# Reshaping a nanobody against a VRR-NUC domain protein

The starting design is a nanobody that sits across a helix and a strand of its target, a VRR-NUC domain-containing protein from Oxalobacteraceae. None of these binders has been made or tested, so every structure and binding effect is a prediction.

Target sequence: MKRHDCMPPPKEHEIQATFIYWVRLAEKTDWRLRLLFAVPNAGKRTRAEAAWMLAEGLRAGVPDIMLPFPSGPFVGLAIEFKRPGETTSEKQDDYITLLVDAGWLVVICTDSEAAVRTVQDYLRQEK

Starting nanobody: QVQLQESGGGLVQAGGSLRLSCAASGSISSIKLMGWYRQAPGKEREFVAGITSGGRTKYADSVKGRFTISRDNDTVYLQMNSLKPEDTAVYYCAASSQYYAWGAEYMSYWGQGTQVTVSS

Predicted structure:
């Protein structure tokens, strides 16, 4: 299963789910990861459900993963998952810009291993 | 891969103006941040000004009110007014495609630099 010619590329939610499996294991020995959460940006919704979520504060463009734990010069880490070759939308870019201004590190990851390394490197910064 | 090419540097008298340009080519759809950094002899490279893909700008305190960063498609400009001798440096264009942060360590691509010299 190592050759890409035989398999379709993974969808964003598959990349994210693989990353979250790692988080759930790692948080057993690193309590800081228990602060990490996913934003429910995807999924099928009825029109009424979508309206309720918007009325209750769902905001377009928020990154997929948030870790509100300060490390190094940053107040938090956010991760946006994209398949290779995909770009962020205008709403995503607008929100990400606000996060950067607020002191967040935001990282685009195209696979779960990159996201794991991103979290590990982020938490190593200390202070 | 992204290639960045600076232009517009030169010699100018104090109080004068220069406009730097940075043309980006290659896989530019992935660029999220572009900015200008400068390095004077014997000093560390420092952030000057940056612009996001969404058009938000940021400036170092030492250049606020004098420098303006702007973007037109895949070209970024730095308008430098009221130049001072302490602005003398090599100016580098930089871009990030993965990290949204302004530290030089988060920039993925760098130009070769253009010299700006401000005479007193």
């Amino acid at each position: 299963m190592k050759r890409h010619d035989c398999m379709p590329p993974p969808k964003e939610h598959e990349i994210q789910a693989t990353f979250i499996y790692w988080v759930r294991l790692a948080e057993k020995t690193d309590w800081r990861l228990r602060l990490l959460f996913a934003v429910p940006n995807a999924g099928k919704r009825t029109r009424a459900e979508a309206a309720w979520m918007l009325a209750e504060g769902l905001r377009a463009g928020v990154p997929d993963i948030m870790l509100p734990f300060p490390s190094g010069p940053f107040v938090g880490l956010a991760i946006e998952f994209k398949r290779p070759g995909e770009t962020t939308s205008e709403k995503q870019d607008d929100y990400i810009t606000l996060l950067v201004d607020a002191g967040w590190l935001v990282v685009i990851c195209t696979d779960s291993e990159a996201a794991v390394r991103t979290v590990q490197d982020y938490l190593r910064q200390e202070k | 891969q992204v290639q960045l090419q600076e232009s517009g540097g030169g010699l100018v008298q104090a109080g004068g103006s220069l406009r730097l340009s940075c043309a980006a080519s290659g896989s530019i759809s992935s660029i999220k941040l572009m900015g200008w950094y400068r390095q004077a002899p014997g000093k560390e490279r420092e952030f000057v000004a940056g612009i996001t893909s969404g058009g938000r700008t940021k400036y170092a305190d030492s250049v606020k009110g004098r420098f303006t960063i702007s973007r037109d498609n895949d070209t970024v400009y730095l308008q430098m007014n009221s130049l001072k001798p302490e602005d003398t440096a090599v100016y580098y264009c930089a871009a990030s495609s993965q990290y949204y942060a302004w530290g030089a360590e988060y920039m993925s691509y760098w130009g070769q630099g253009t010299q700006v010299t401000v005479s007193s």

Numbering runs sequentially along each chain, not by an antibody scheme, and residues are the binder's unless assigned to the target.

The CDR3 loop lies along the target strand: Q98 and Y100 form backbone hydrogen bonds with target I108 and V106, while V107 of the target rests against Y99. A101 and Y106 meet target F74 in a nearby loop. In CDR2, T52, S53 and R56 face the target helix, and in CDR1, K32 hydrogen-bonds to target T88.

Each variant is built on and compared with the baseline, the best design so far.

## R56→S

What happens when this CDR2 arginine shrinks to serine? The variant ranks worse. R56 lies against target T97 and forms a salt bridge with target D101. Serine lacks both the reach and the charge, which may explain why the variant cannot be placed reliably on the target.

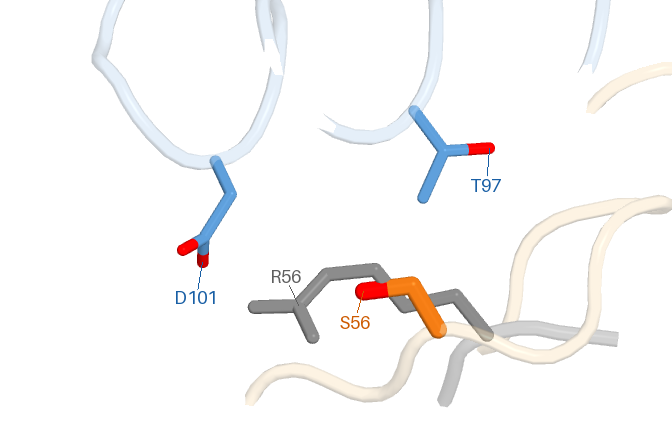
R56→S beside target T97 and D101, with the old side chain gray, the new one orange and target residues blue. Here and below, any dashes link polar atoms that lie close in one sampled model; a bond that most other predictions lack is treated as absent in the text.

## Y99→V / G103→D

How does CDR3 fare with a valine and an added aspartate? Predicted binding is far stronger, and this variant becomes the baseline. V99 keeps tyrosine's contact with target V107, while D103 grazes target P73 and F74, where glycine has no steady contact. Y106 gains a hydrogen bond to target Q125, and Q98 loses one to target I108, though their backbones stay paired. Valine's preference for strands may help, as may replacing a flexible glycine, but neither mutation is tested alone.

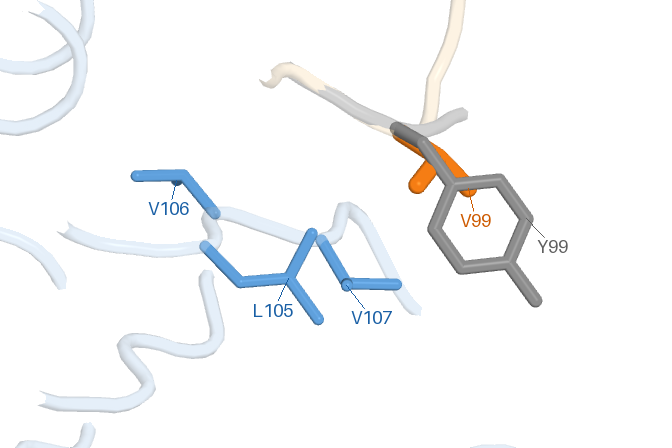
Y99→V beside target L105, V106 and V107.

## A101→M / Y106→F

What if CDR3 takes a longer side chain at 101 and drops a hydroxyl at 106? The pair is predicted to impair binding severely. Both original residues touch target F74, and the variant has no dependable placement. Methionine may crowd that surface, and phenylalanine cannot make tyrosine's hydrogen bond to target Q125.

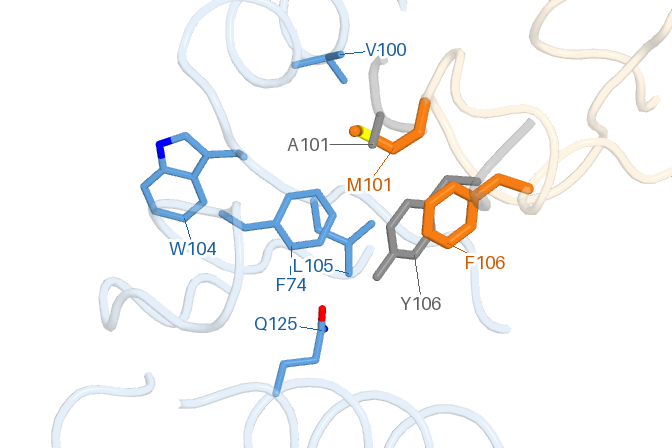
A101→M / Y106→F near target F74, L105 and Q125.

## Q98→E

Does a negative charge at this CDR3 position matter? Predicted binding is about the same, so the baseline keeps Q98. Glutamate loses the packing against target I108 but preserves the backbone hydrogen bond to it. That bond needs no particular side chain, which may explain the tolerance.

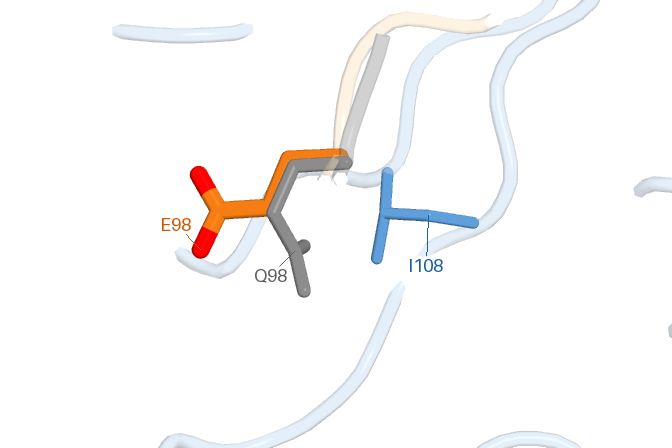
Q98→E next to target I108.

## A101→V / W102→F

What comes of a branched side chain and a smaller ring in CDR3? The variant ranks far worse. In the baseline, A101 meets target F74 and W102 covers target V100 on the helix. The new contacts are uncertain, but valine could be too bulky for its space, or phenylalanine too small to replace tryptophan.

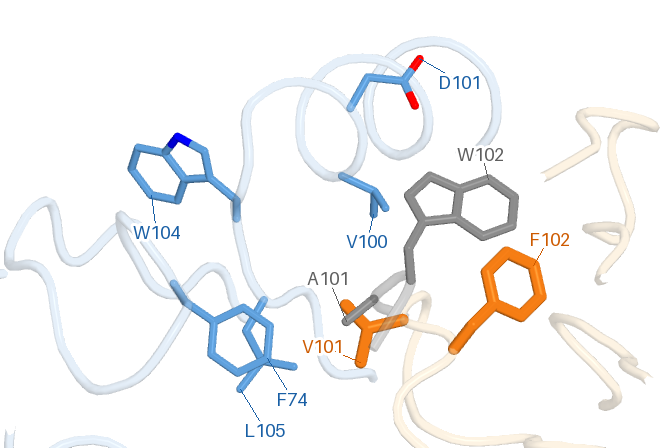
A101→V / W102→F among target F74, V100 and W104.

## D103→E / Y106→M

How do a longer acid and a methionine affect CDR3? They are computed to be highly unfavorable. E103 touches target P73 and F74 more fully than aspartate does, and M106 still meets target F74 and L105, but the hydrogen bond to target Q125 disappears. Farther away, K32 loses its packing and salt bridge with target D93, which hydrogen-bonds to Y100 instead. The lost polar interactions may outweigh the gains.

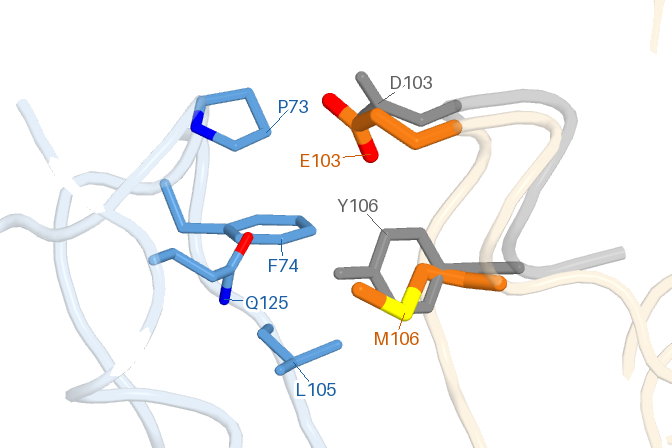
D103→E / Y106→M with target P73, F74, L105 and Q125.

## R56→Q / Y106→F

What if CDR2 takes a glutamine and CDR3 a phenylalanine? The result is expected to be a much weaker binder. In this baseline, R56 forms salt bridges with target D94 and D101 and hydrogen-bonds to target T97. Neutral glutamine cannot form those bridges, and F106 has no hydroxyl for target Q125. Either loss could explain why no clear binding arrangement emerges.

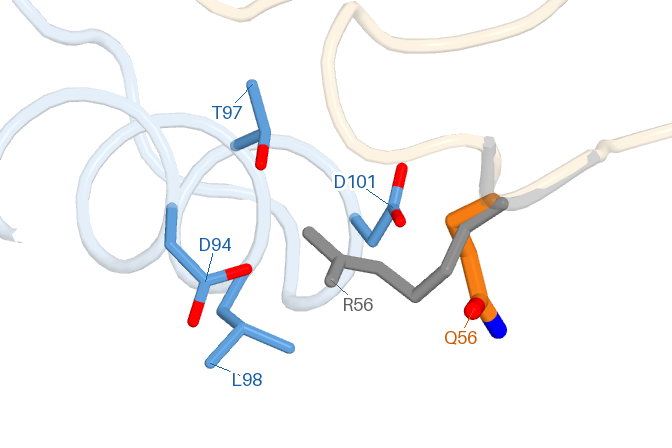
R56→Q laid onto the baseline's pose, near target D94, T97, L98 and D101.

## L33→V

Can valine stand in for this CDR1 leucine? Predicted binding is far weaker. L33 touches target V100, and with valine the nanobody's position becomes uncertain. Both side chains are hydrophobic, so the likely issue is shape: valine is shorter and branches closer to the backbone.

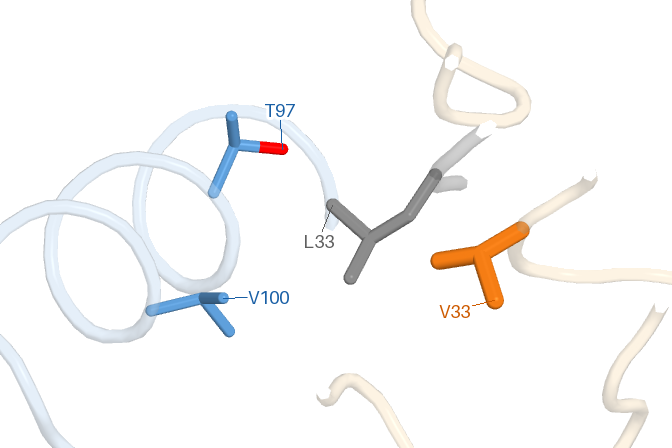
L33→V near target T97 and V100.

## Y100→K / W102→M

What happens when neighboring CDR3 aromatics become flexible chains? The variant ranks far worse. Y100 nestles among target I96, V106 and I108, and W102 lies on target V100. No trustworthy contacts are available for the variant, but lysine would bring a charge to a hydrophobic patch, and methionine offers less surface than tryptophan.

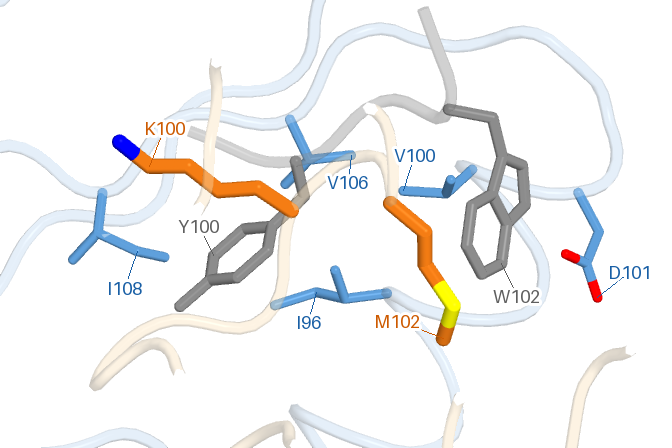
Y100→K / W102→M with target I96, V100, V106 and I108.

## S53→N / Q98→N

How does an asparagine in each of CDR2 and CDR3 fare? The combination is predicted to impair binding greatly. S53 skims target D93 and T97, whereas N53 skims only the former. N98 keeps the backbone bond to target I108 but loses the packing. Elsewhere, K32 and W102 lose their packing against target D93 and V100 respectively, and Y100 gains a hydrogen bond to target D93. These scattered changes suggest that the whole interface shifts.

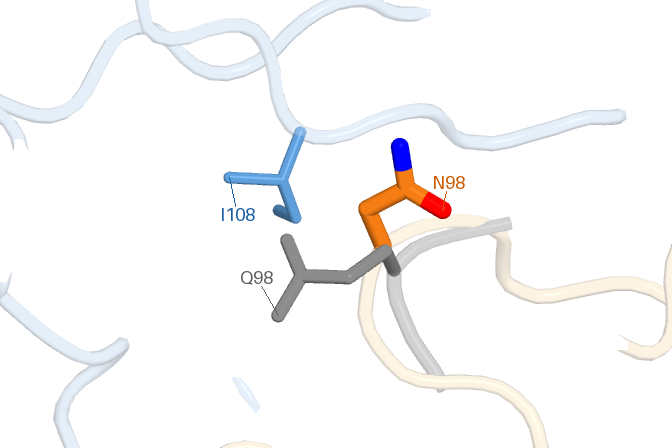
Q98→N beside target I108.

## W102→Y / D103→Y

What do adjacent tyrosines do in CDR3? They are computed to be very unfavorable. The original residues contact target V100 and, lightly, target P73 and F74, while the variant cannot be positioned with confidence. Y102 may cover the helix less well, or Y103 may be too large beside the target loop.

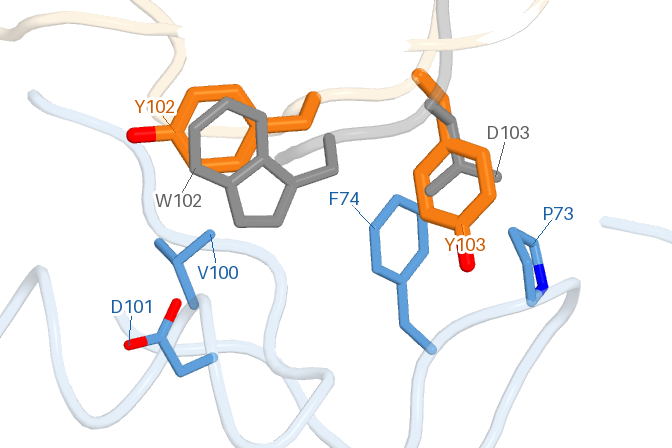
W102→Y / D103→Y near target P73, F74 and V100.

## Y100→R / Y106→D

Suppose both of these CDR3 tyrosines become charged residues? The variant is expected to be a far weaker binder. Y100 occupies the patch around target V106, and Y106 leans on target F74 and L105. The new arrangement is unresolved, but burying charges against such nonpolar surfaces would probably be costly.

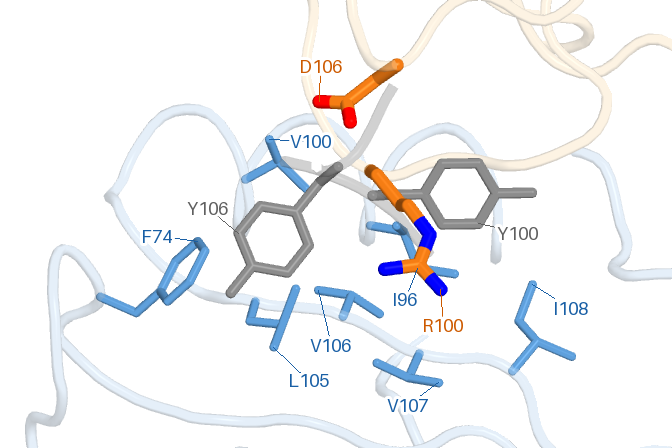
Y100→R / Y106→D among target F74, I96, L105, V106 and I108.

## Y100→S

What does serine alone do at this CDR3 position? It ranks far worse. The backbone hydrogen bond to target V106 survives, but the side-chain contacts with target I96, V106 and I108 vanish. Since nothing else is mutated, this suggests that backbone pairing is not enough and the hydrophobic patch needs filling.

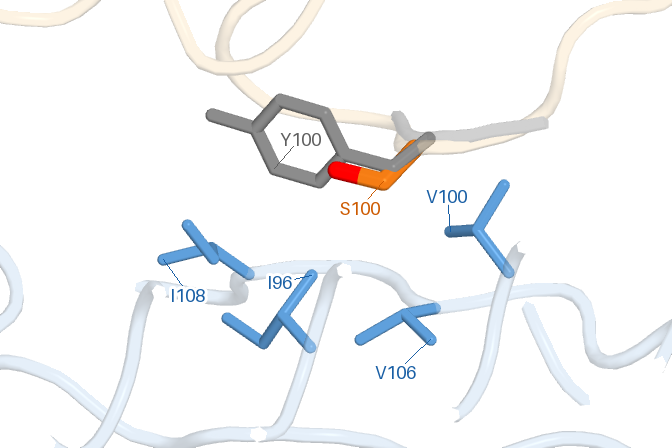
Y100→S facing target I96, V100, V106 and I108.

## K32→Y / V99→L

How about an aromatic in CDR1 and a longer aliphatic side chain in CDR3? Predicted binding is much weaker. K32 forms a salt bridge with target D93, and V99 touches target V107. Tyrosine cannot replace that charge, and leucine may suit the strand less well, though the variant's placement is too uncertain to show either effect.

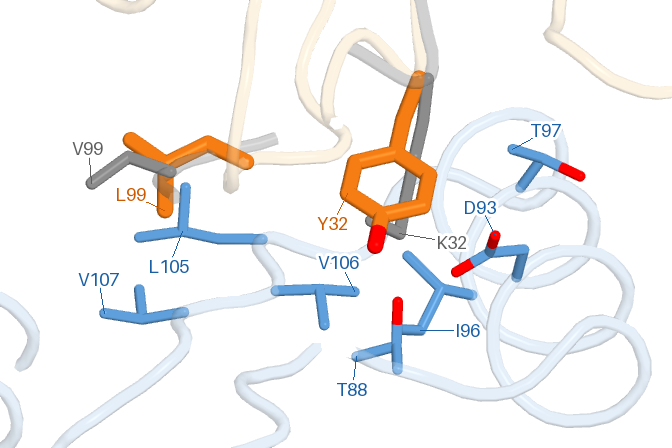
K32→Y / V99→L laid onto the baseline's pose, near target T88, D93 and V107.

## R56→F / Y100→S

What if CDR2 gains a ring while CDR3 gives one up? The pair is computed to be strongly unfavorable. Phenylalanine cannot reproduce R56's salt bridges to target D94 and D101, and no reliable complex emerges. Y100→S already ranks far worse alone, so the share due to F56 is unknown.

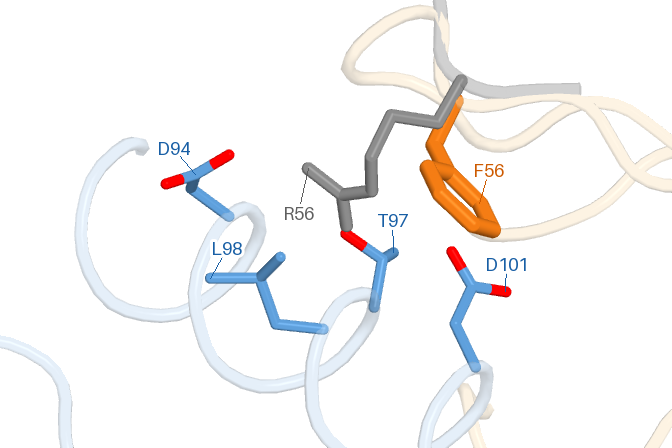
R56→F laid onto the baseline's pose, beside target D94, T97, L98 and D101.

## T52→S / Q98→N

What follows from trimming a carbon from a polar residue in each of CDR2 and CDR3? The variant ranks better, and both mutations enter the baseline. S52 still touches target T97, and N98 retains both the backbone bond and the packing with target I108, so the contacts do not explain the gain. Q98→N also appears in the far worse variant with S53→N, suggesting that its partner mutation makes the difference.

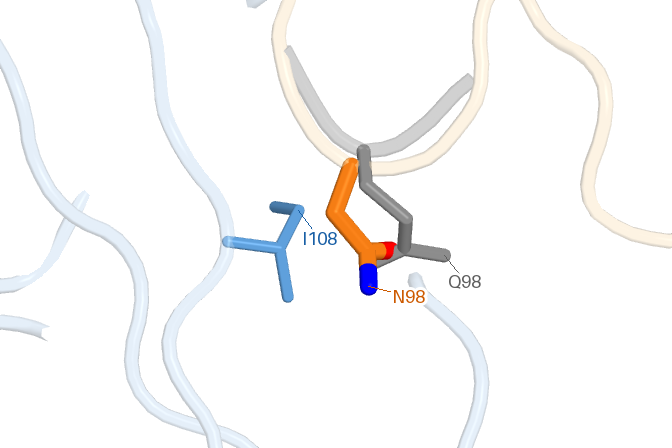
Q98→N alongside target I108.

## Y100→F

Does the hydroxyl of this CDR3 tyrosine matter? Removing it is predicted to improve binding, and F100 joins the baseline. Phenylalanine keeps the contacts with target I96, V106 and I108, along with the backbone bond. A wholly nonpolar ring plausibly fills this patch without the cost of drawing a hydroxyl out of water, whereas serine leaves it uncovered.

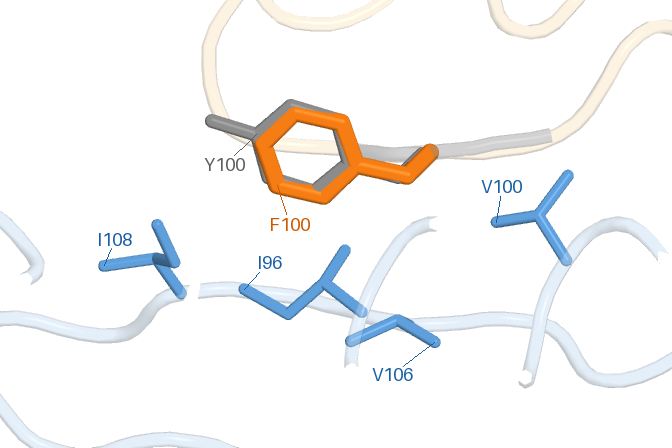
Y100→F facing target I96, V100, V106 and I108.

## R56→S / V99→L

How does this baseline respond to serine in CDR2 and leucine in CDR3? Predicted binding is far weaker, and neither mutation is kept. S56 hydrogen-bonds to target D101 but loses arginine's salt bridge and its contacts with target T97 and L98. L99 still meets target V107, while K32 loses its packing against target T88. R56→S is the likelier cause, having ranked worse alone in the starting design, but L99 may contribute.

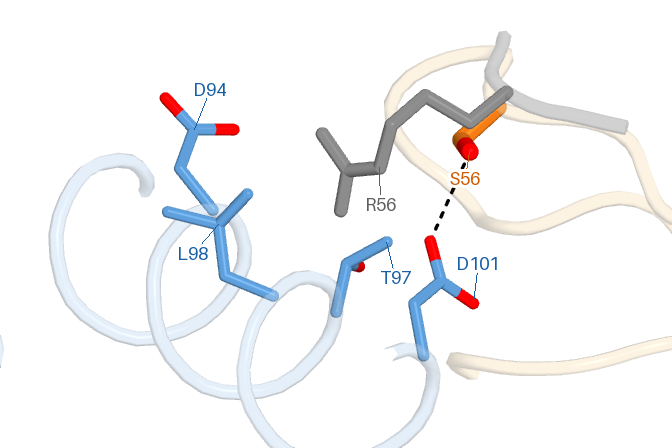
R56→S near target D94, T97, L98 and D101.

## The resulting design

The best design carries T52→S / Q98→N / Y99→V / Y100→F / G103→D. It ranks far better than the start, and its interface is predicted with confidence.

Final nanobody: QVQLQESGGGLVQAGGSLRLSCAASGSISSIKLMGWYRQAPGKEREFVAGISSGGRTKYADSVKGRFTISRDNDTVYLQMNSLKPEDTAVYYCAASSNVFAWDAEYMSYWGQGTQVTVSS

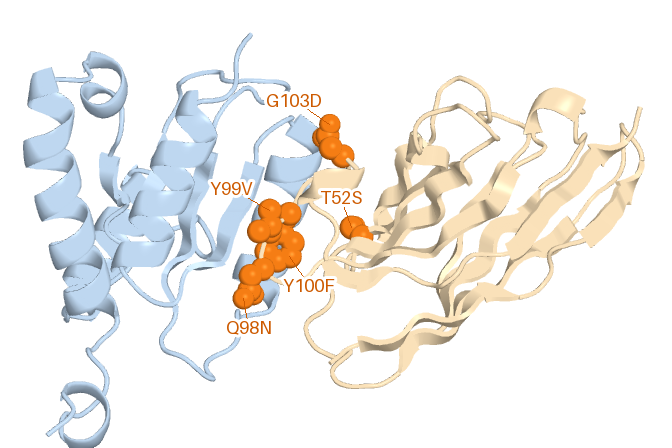
The whole final complex, with the target pale blue, the binder pale orange and side chains that differ from the start as orange spheres.

## What this target wants from a binder

The predictions favor a CDR3 that pairs its backbone with the target strand through positions 98 and 100 and lays an aromatic ring on target I96, V106 and I108. Phenylalanine is preferred to tyrosine at 100. Position 98 can accommodate glutamine, glutamate or, alongside S52, asparagine. V99 and D103 are favored as a pair.

Along the target helix, the predictions favor long, positive side chains facing the acids, with R56 at target D101 and, on less direct evidence, K32 at target D93. Leucine is preferred to valine at 33. A small A101, a large W102 and a Y106 that reaches both target F74 and Q125 also seem worth keeping, although each is changed only in paired mutations.

The changes to avoid, by these predictions, are shortening L33, removing the reach and charge of R56, taking the ring from position 100, and placing charges at 100 or 106 against the target's hydrophobic surface.